The chemical problem was a mixed surface. On the BRCT domain-containing protein from Enterococcus cecorum, the site combined helices and a loop, with nonpolar side chains lying among charged and polar ones. A nanobody had to cover the greasy parts while compensating any polar groups it stripped of water.

Target sequence: MKQKYFVLTGRLNTMKREEAVRFIQEHGGIVQSMVTEKTDYLIVGSFQVNLFNQQHLSRKRKMANKLVEAGCEIHIINEEQLLSWMNDIGTA

Starting nanobody: DVQLQESGGGLVQAGGSLRLSCAASGSVSSFSNLGWWRQAPGKEREFVARIDSDGETDLADSVKGRFTISIDSAENTLALQMNRLKPEDTAVYYCFALSRAVYWGQGTQVTVSS

Backbone model:
């Protein structure tokens, strides 16, 4: 995570948002409030499941998709992928 | 390093019950979050249940009213009581613990036959 830029969107089931932010920061990551060309990772949590939420992609997800189409290297990861990374750090 | 060991999986008929346990190498009270994820064949892992250090619980909608998560302080274990099991609950169940990092168990198979 060192020197990487992170954006979070949606709800994490495994931990509170502030716990994830703290973990990222403690491992040298930088948490941003919005997606930019500097963003390395967009972490997508769950949204309340209904038709309304499915039709409203997060503004962060839409911006990340636009920047990827423009050639930026943004990795979109889900909660399980974040947890796997946090596990790898804990066992390294 | 934290080690987690699951037990209690097995084969059960639909409508039956199972109780999963997860033993930790450290005190279960030292973790900020404990819980379970599961993975059915050919599917992504999905969240099942979490209990935090305040004793607050959260369960996936698909298991609410059927599953209960708890901590057994006397045995130093995390437990998942699974009632009214359905074939769609068939999966490998993974225990997790959160402290300085996320730790996972090896998984235990739960198979629910109709």
């Amino acid at each position: 995570m060192k020197q990487k830029y992170f954006v979070l969107t949606g709800r994490l089931n495994t931990m509170k948002r502030e716990e994830a932010v703290r973990f990222i920061q403690e491992h040298g990551g930088i948490v941003q409030s919005m997606v930019t060309e500097k963003t390395d990772y967009l972490i997508v949590g769950s949204f309340q499941v209904n038709l309304f939420n499915q039709q409203h992609l997060s503004r962060k997800r839409k911006m990340a998709n636009k920047l990827v189409e423009a050639g930026c290297e943004i990795h979109i990861i889900n909660e399980e992928q974040l947890l796997s990374w946090m596990n790898d750090i804990g066992t390294a | 390093d934290v080690q987690l060991q699951e037990s209690g999986g097995g084969l059960v008929q639909a409508g039956g019950s199972l109780r999963l346990s997860c033993a930790a190498s450290g005190s279960v009270s030292s973790f900020s979050n404990l819980g379970w994820w599961r993975q059915a064949p050919g599917k992504e892992r999905e969240f099942v249940a979490r209990i935090d250090s305040d004793g607050e619980t959260d369960l996936a909608d698909s298991v609410k009213g059927r599953f209960t998560i708890s901590i057994d302080s006397a045995e130093n274990t995390l437990a998942l009581q699974m009632n009214r099991l359905k074939p769609e609950d068939t999966a490998v169940y993974y225990c997790f613990a959160l402290s300085r990092a996320v730790y996972w168990g090896q998984g235990t198979q739960v198979t629910v036959s109709s």

All structures and outcomes here were predicted by computation, and none was measured. Numbering is sequential along each chain and follows no antibody scheme. Each design was made from the incumbent, the best so far, and compared with it. The first incumbent, the starting nanobody, could not be placed reliably on the target.

## Design 1: L98F, R100F, A101Y

Three CDR3 residues, Leu98, Arg100 and Ala101, became aromatic; none had assignable contacts beforehand. The mutations were predicted to be roughly neutral for binding, and the incumbent stayed. A defined pose did emerge, with Phe98 against target Met15, Glu19 and Met86, Phe100 against target Phe23, Glu26 and His27, and Tyr101 against target Phe23, Ile89 and Gly90. These contacts did not explain the lack of gain.

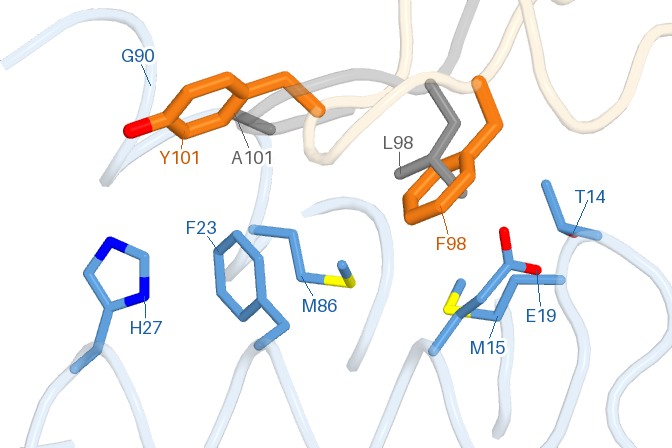
L98F and A101Y, with old side chains gray, new ones orange, and target residues including Met15, Phe23 and Met86 blue. In every panel, a dashed line is a polar contact in that particular model; the text goes by what most predictions agree on, which may be fewer bonds.

## Design 2: R50P, R100M, A101T

Arg50 in CDR2 became proline, while Arg100 and Ala101 became methionine and threonine, again with no earlier contacts to go on. Under this variant, the modelled interaction was disfavoured. Placement remained uncertain, leaving no structural explanation.

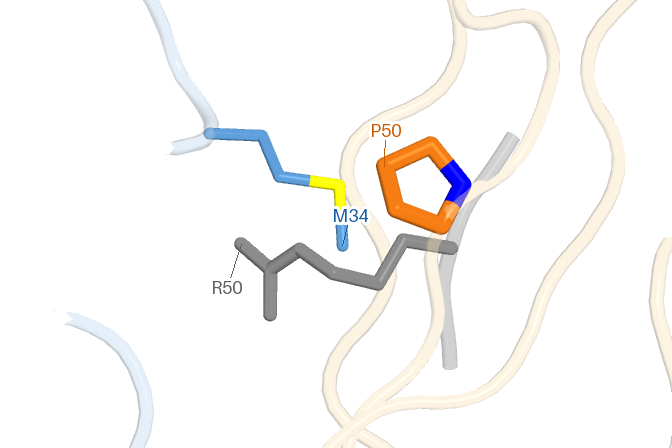
R50P near target Met34, with the old binder superposed on the new pose.

## Design 3: A101F, V102D

Ala101 gained a ring and Val102 became an acid; neither had known partners. With these mutations, the binder was predicted to hold the target less firmly. No reliable pose appeared, and the two effects could not be separated.

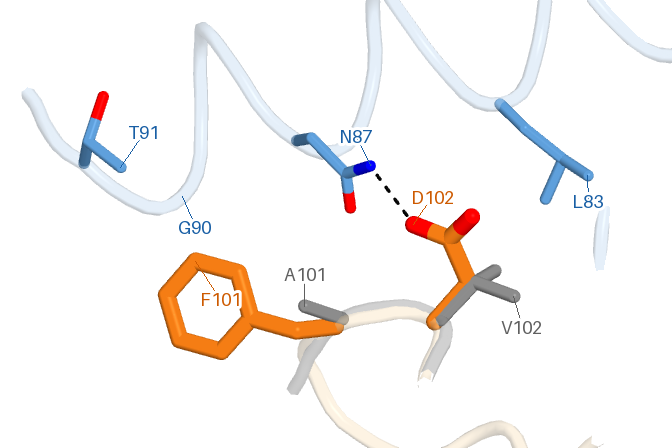
V102D and A101F near target Leu83, Asn87 and Gly90, with the old binder superposed on the new pose.

## Design 4: R100Y

Arg100, still without defined contacts, was changed alone to tyrosine. R100Y was predicted to benefit binding, and this design became the incumbent. The nanobody now had a defined pose, in which Tyr100 lay against target His27 and Ile89 and hydrogen-bonded through its backbone to that histidine. A neutral ring probably suited this partly nonpolar patch better than a flexible cation.

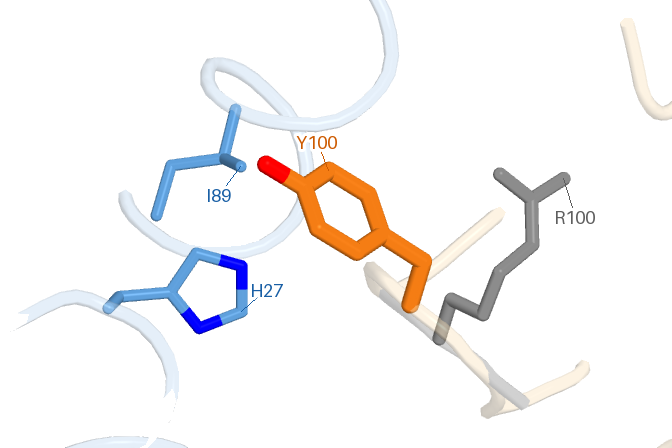
R100Y with target His27 and Ile89.

## Design 5: N33W, D58E, Y103F

Asn33 in CDR1 had hydrogen-bonded to target Glu19, Asp58 in CDR2 had formed a salt bridge with target Arg11, and Tyr103 in CDR3 had rested on target Gly90. With tryptophan, glutamate and phenylalanine in their places, the computed interaction was strongly disfavoured. The pose was lost. Replacing a small hydrogen-bonding amide with a bulky indole was a plausible cause, though it was not isolated.

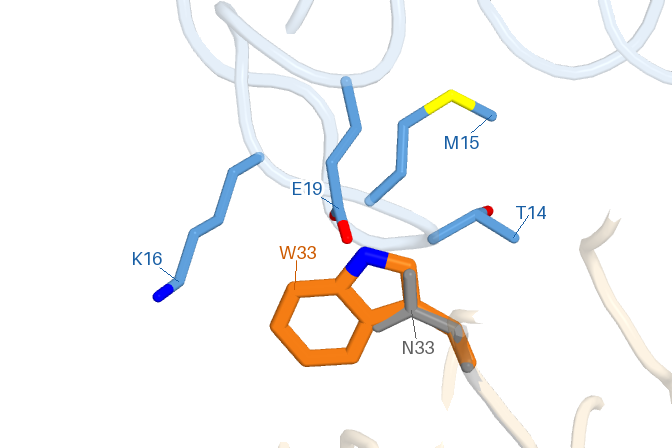
N33W near target Met15, Lys16 and Glu19, with the variant superposed on the earlier pose.

## Design 6: F96I, S99K, V102D

In CDR3, Phe96 had contacted target Thr14, and Ser99 had grazed target Phe23. Val102 had leaned on target Met86, its backbone hydrogen-bonding to target Met86 and Asn87. With F96I, S99K and V102D, the binder was expected to hold the target far less firmly. It could no longer be placed reliably, perhaps because two new charges faced largely nonpolar surface.

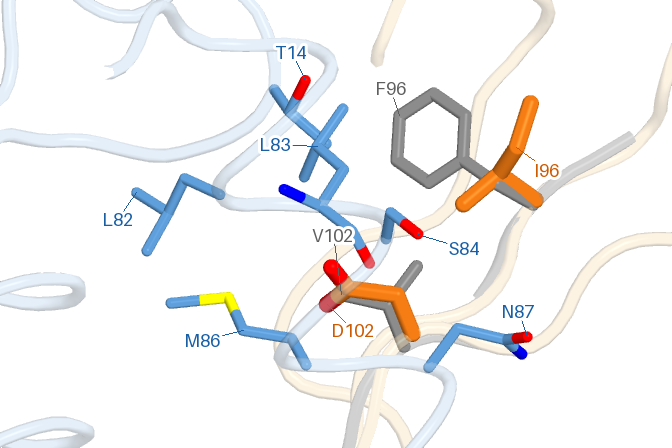
V102D and F96I near target Thr14, Leu83, Met86 and Asn87, with the variant superposed on the earlier pose.

## Design 7: N33Q, Y103G

Asn33, the partner of target Glu19, grew by one methylene, and Tyr103, which had covered target Gly90, lost its side chain. Relative to the incumbent, the pair was predicted to be highly detrimental. No dependable pose remained. The longer amide may have misaligned a hydrogen bond, or glycine may have loosened CDR3.

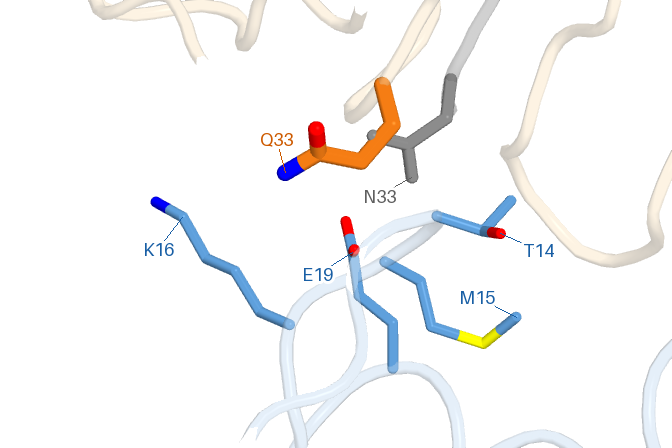
N33Q with target Thr14, Met15, Lys16 and Glu19.

## Design 8: S32I, A101F

Ser32 in CDR1 had brushed target Glu19, and Ala101 had sat against target Ile89. With both changed to larger hydrophobic residues, the modelled interaction was heavily disfavoured. Placement became uncertain. Either a branched side chain beside the acid or a rigid ring beside the helix could have been responsible.

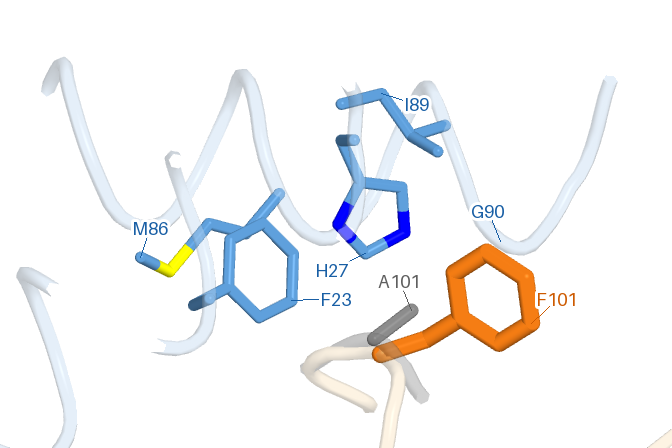
A101F with target Phe23, His27, Met86 and Ile89.

## Design 9: S32T

Ser32, in marginal contact with target Glu19, gained a single methyl group. With S32T, the binder was predicted to hold the target much less firmly. The pose disappeared, which so slight a contact did not explain. Threonine and isoleucine both branch at the beta carbon, so that shape may have disturbed CDR1.

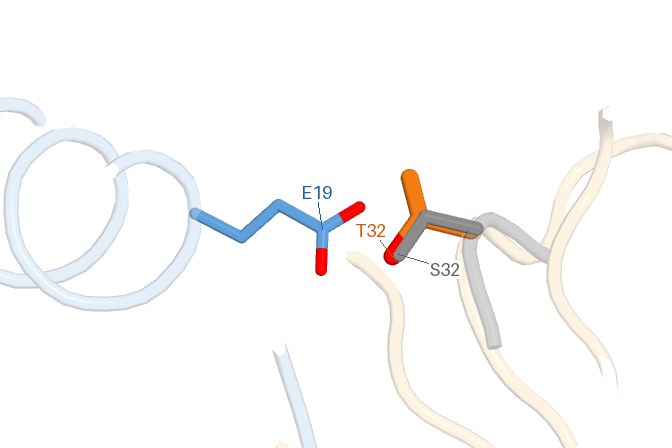
S32T beside target Glu19.

## Design 10: R50S, Y100Q, V102H

Arg50 had hydrogen-bonded to the backbone of target Asn13 and lain along target Thr14 and Met15, despite the nearby positive charge of target Arg11. Tyr100 had engaged target His27 and Ile89, and Val102 target Met86 and Asn87. Mutating them to serine, glutamine and histidine was computed to be severely detrimental. The binder lost its defined position, probably because several anchoring points changed at once.

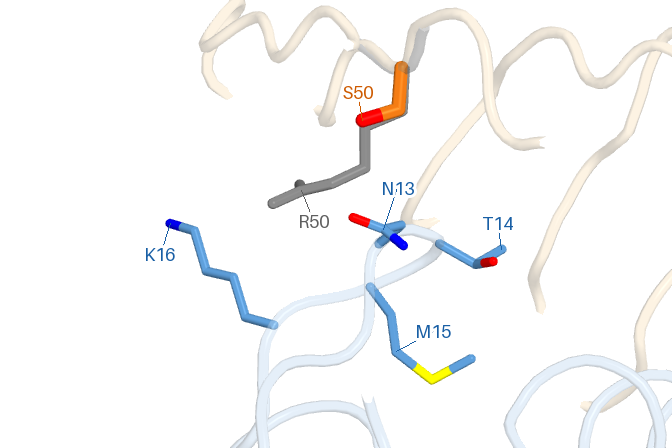
R50S near target Asn13, Thr14 and Met15, with the variant superposed on the earlier pose.

## Design 11: S32R, V102F

Ser32, which had skimmed target Glu19, became arginine, and Val102, which had met target Met86 and Asn87, became phenylalanine. Under this variant, the predicted interaction was favoured, and both mutations joined R100Y in the incumbent.

Arg32 formed a salt bridge with target Glu26 and lay against target Arg22 despite their like charges. Phe102 kept both backbone hydrogen bonds and spread over target Thr14, Leu83, Met86 and Asn87. Binder Phe47 reached target Thr14, while binder Asn33 and Trp104 lost their links to target Glu19 and Asn87, respectively. The ion pair, the broader packing or both could have supplied the gain.

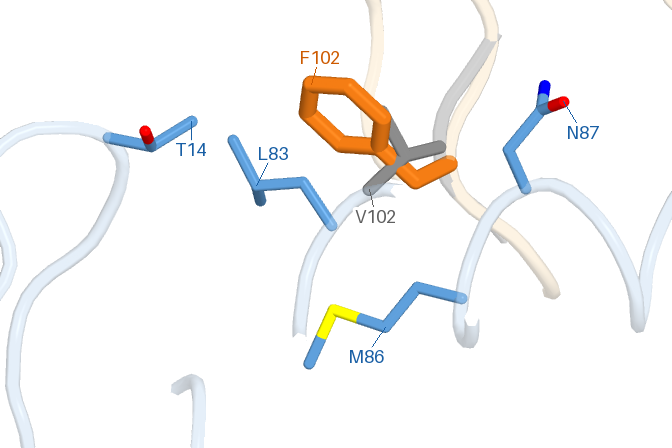
V102F with target Thr14, Leu83, Met86 and Asn87.

## Design 12: A101L

Ala101, resting on target Ile89, was enlarged to leucine. With A101L, the binder was expected to hold the target far less firmly. There was no trustworthy pose to inspect, but the extra bulk may have been hard to accommodate with the rest of the binder unchanged.

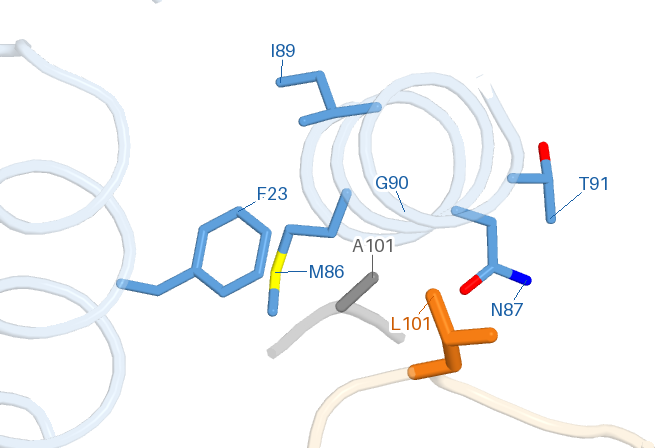
A101L with target Phe23, Met86, Ile89 and Gly90.

## Design 13: F96Y, S99Y

Tyrosines replaced Phe96, which had contacted target Thr14, and Ser99, at the edge of target Phe23. The pair was predicted to be detrimental to binding. Tyr96 added a hydrogen bond to the backbone of target Thr14, and Tyr99 still only grazed target Phe23. Binder Asn33 gained contact with target Met15, but Phe47 lost its packing against target Thr14, as did Tyr100 against target His27 and Ile89. Those losses may have outweighed the new bond.

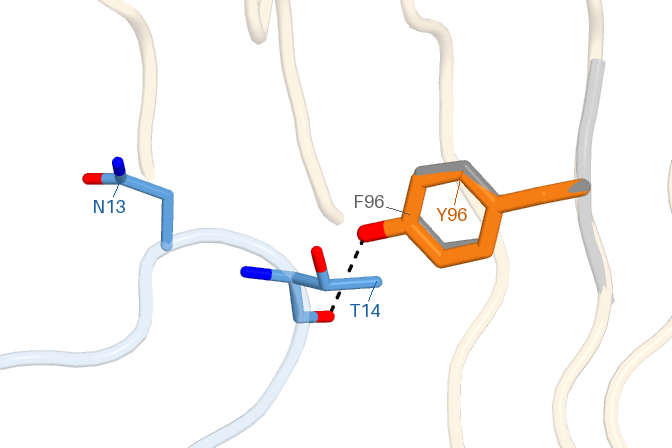
F96Y with target Asn13 and Thr14.

## Design 14: A101L, Y103F

Ala101, against target Ile89, again became leucine, while Tyr103, lightly touching target Asn87 and Gly90, lost its hydroxyl. The modelled interaction was disfavoured relative to the incumbent. Leu101 contacted target Ile89 and Gly90, and Phe103 settled on target Gly90. However, Tyr100 left target Ile89, and Phe102 lost its backbone hydrogen bond to target Met86. The penalty was milder than for A101L alone, suggesting that Y103F helped accommodate the leucine.

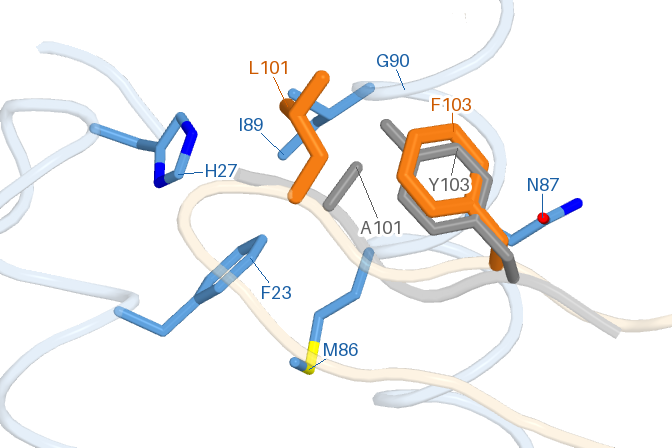
A101L and Y103F with target Met86, Asn87, Ile89 and Gly90.

## Design 15: D54G

Asp54 in CDR2, in glancing contact with target Lys16, became glycine. With D54G, the binder was predicted to hold the target about as firmly, so the incumbent stayed. Gly54 had no persistent partner. Binder Asn33 regained its hydrogen bond to target Glu19, but binder Asp52 lost a salt bridge with target Lys16 and approached the like charge of target Glu19. Tyr100 also left target Ile89. The changes may have roughly cancelled.

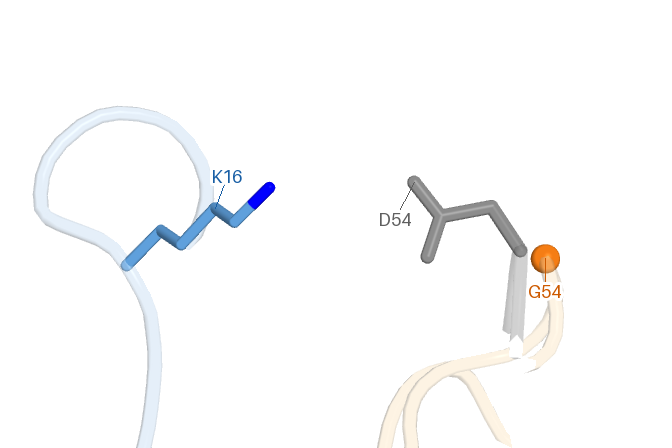
D54G beside target Lys16.

## Design 16: F96R, S99R, F102R

Arginines replaced Phe96 on target Thr14, Ser99 near target Phe23, and Phe102 across target Thr14, Leu83, Met86 and Asn87. The mutations were computed to be strongly detrimental to binding. The pose was lost, plausibly because two packing rings were gone and three cations faced a largely uncharged surface.

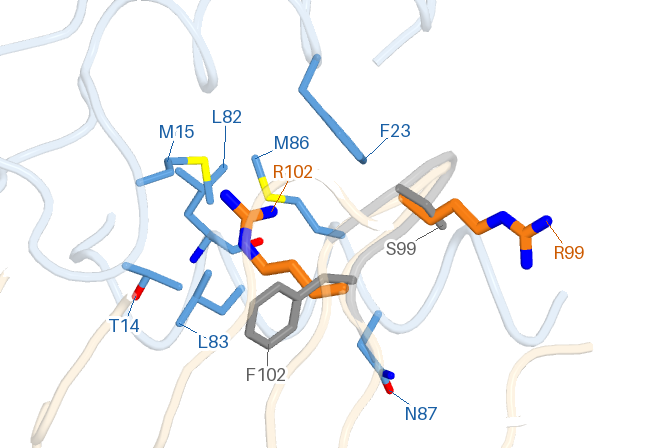
F102R and S99R near target Phe23, Leu83 and Met86, with the variant superposed on the earlier pose.

## Design 17: D58K, A101L, Y103F

Asp58, salt-bridged to target Arg11, became lysine. Alongside it came leucine for Ala101, on target Ile89, and phenylalanine for Tyr103, near target Asn87 and Gly90. Under this variant, the predicted interaction was favoured, and all three mutations entered the incumbent.

Lys58 hydrogen-bonded to target Asn13, Leu101 covered target Ile89 and Gly90, and Phe103 remained peripheral. Binder Arg32, Arg45 and Tyr100 gained contacts with target Glu19, Glu80 and Glu26, respectively, although the losses seen in design 14 recurred. Only D58K distinguished the two designs, so it made the difference in this background. Lysine's reach to the target loop may have seated the binder better than the old salt bridge had.

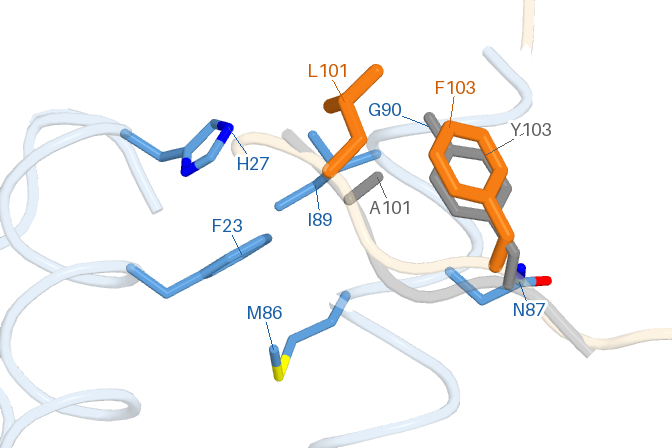
A101L and Y103F with target Phe23, His27, Asn87, Ile89 and Gly90.

## Design 18: R50Y

Arg50, bonded to the backbone of target Asn13 and stretched along target Thr14 and Met15, became tyrosine. With R50Y, the binder was expected to hold the target much less firmly. No reliable placement survived. A rigid ring probably could not reproduce arginine's combination of flexible reach and hydrogen bonding along this loop.

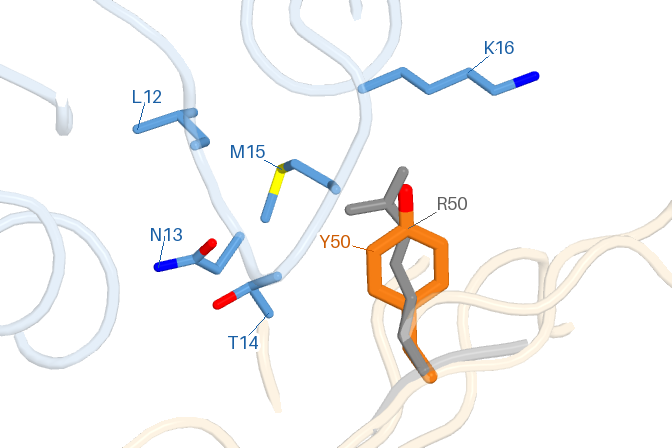
R50Y near target Asn13, Thr14 and Met15, with the variant superposed on the earlier pose.

## Design 19: D54G, S99T, L101N

Asp54 had brushed target Lys16, Ser99 had grazed target Phe23, and Leu101 had covered target Ile89 and Gly90. Changing them to glycine, threonine and asparagine was predicted to benefit binding, and this design became the incumbent.

Asn101 hydrogen-bonded to target His27 and stayed against target Gly90, while Gly54 and Thr99 made no lasting contact. Tyr100 exchanged its backbone hydrogen bond to target His27 for a bond to the backbone of target Glu26. Binder Arg32 left target Glu19, and binder Asp52 lost its salt bridge with target Lys16. The rearranged hydrogen bonds offered a plausible reason for the gain, but no single mutation could be credited.

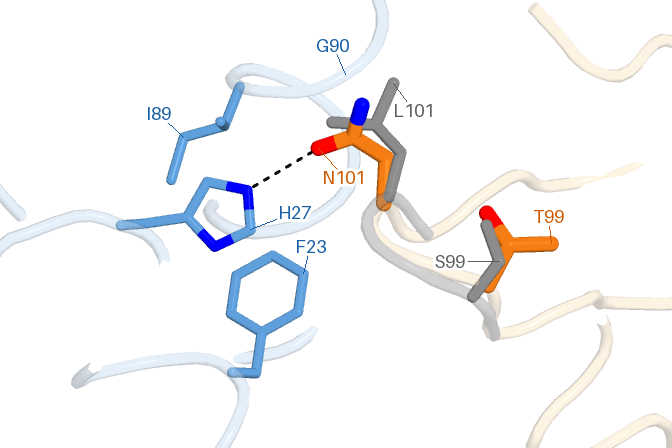
L101N and S99T with target Phe23, His27, Ile89 and Gly90.

## What the predictions favoured

Design 19 was the best overall, with a confidently modelled interface and far better predicted binding than the start. It carried S32R, D54G, D58K, S99T, R100Y, A101N, V102F and Y103F.

Final sequence: DVQLQESGGGLVQAGGSLRLSCAASGSVSSFRNLGWWRQAPGKEREFVARIDSGGETKLADSVKGRFTISIDSAENTLALQMNRLKPEDTAVYYCFALTYNFFWGQGTQVTVSS

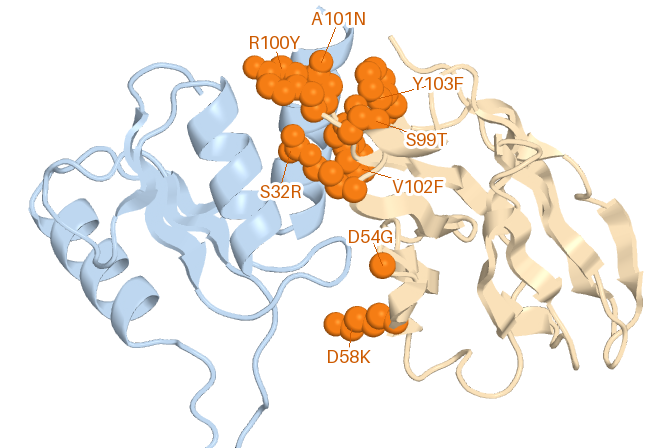
The final complex, with the target pale blue, the binder pale orange, and side chains that differ from the start as orange spheres.

On the target's helices, the predictions favoured aromatic packing edged by polar contacts. Binder Tyr100, beside target Glu26 and His27, had the clearest support. Binder Phe102 over target Leu83 and Met86, Arg32 paired with target Glu26, and Asn101 bonded to target His27 each arrived with other mutations. Unchanged Leu98 covered target Met15 and Phe23, while framework Trp37 and Trp104 met target Leu83.

Along the target's loop, the predictions favoured long, flexible hydrogen-bond donors, with binder Arg50 and Lys58 both reaching target Asn13. They also favoured keeping Phe96 against target Thr14 and the short amide of Asn33 beside target Glu19, although neither position was mutated alone.

The changes to avoid were replacing binder Arg50, placing a beta-branched residue at binder position 32 and, judging from combined mutations, putting charges at binder positions 96, 99 and 102. Bulk at binder position 101 depended on context: leucine was strongly disfavoured alone, and was part of a predicted improvement only alongside both Phe103 and Lys58.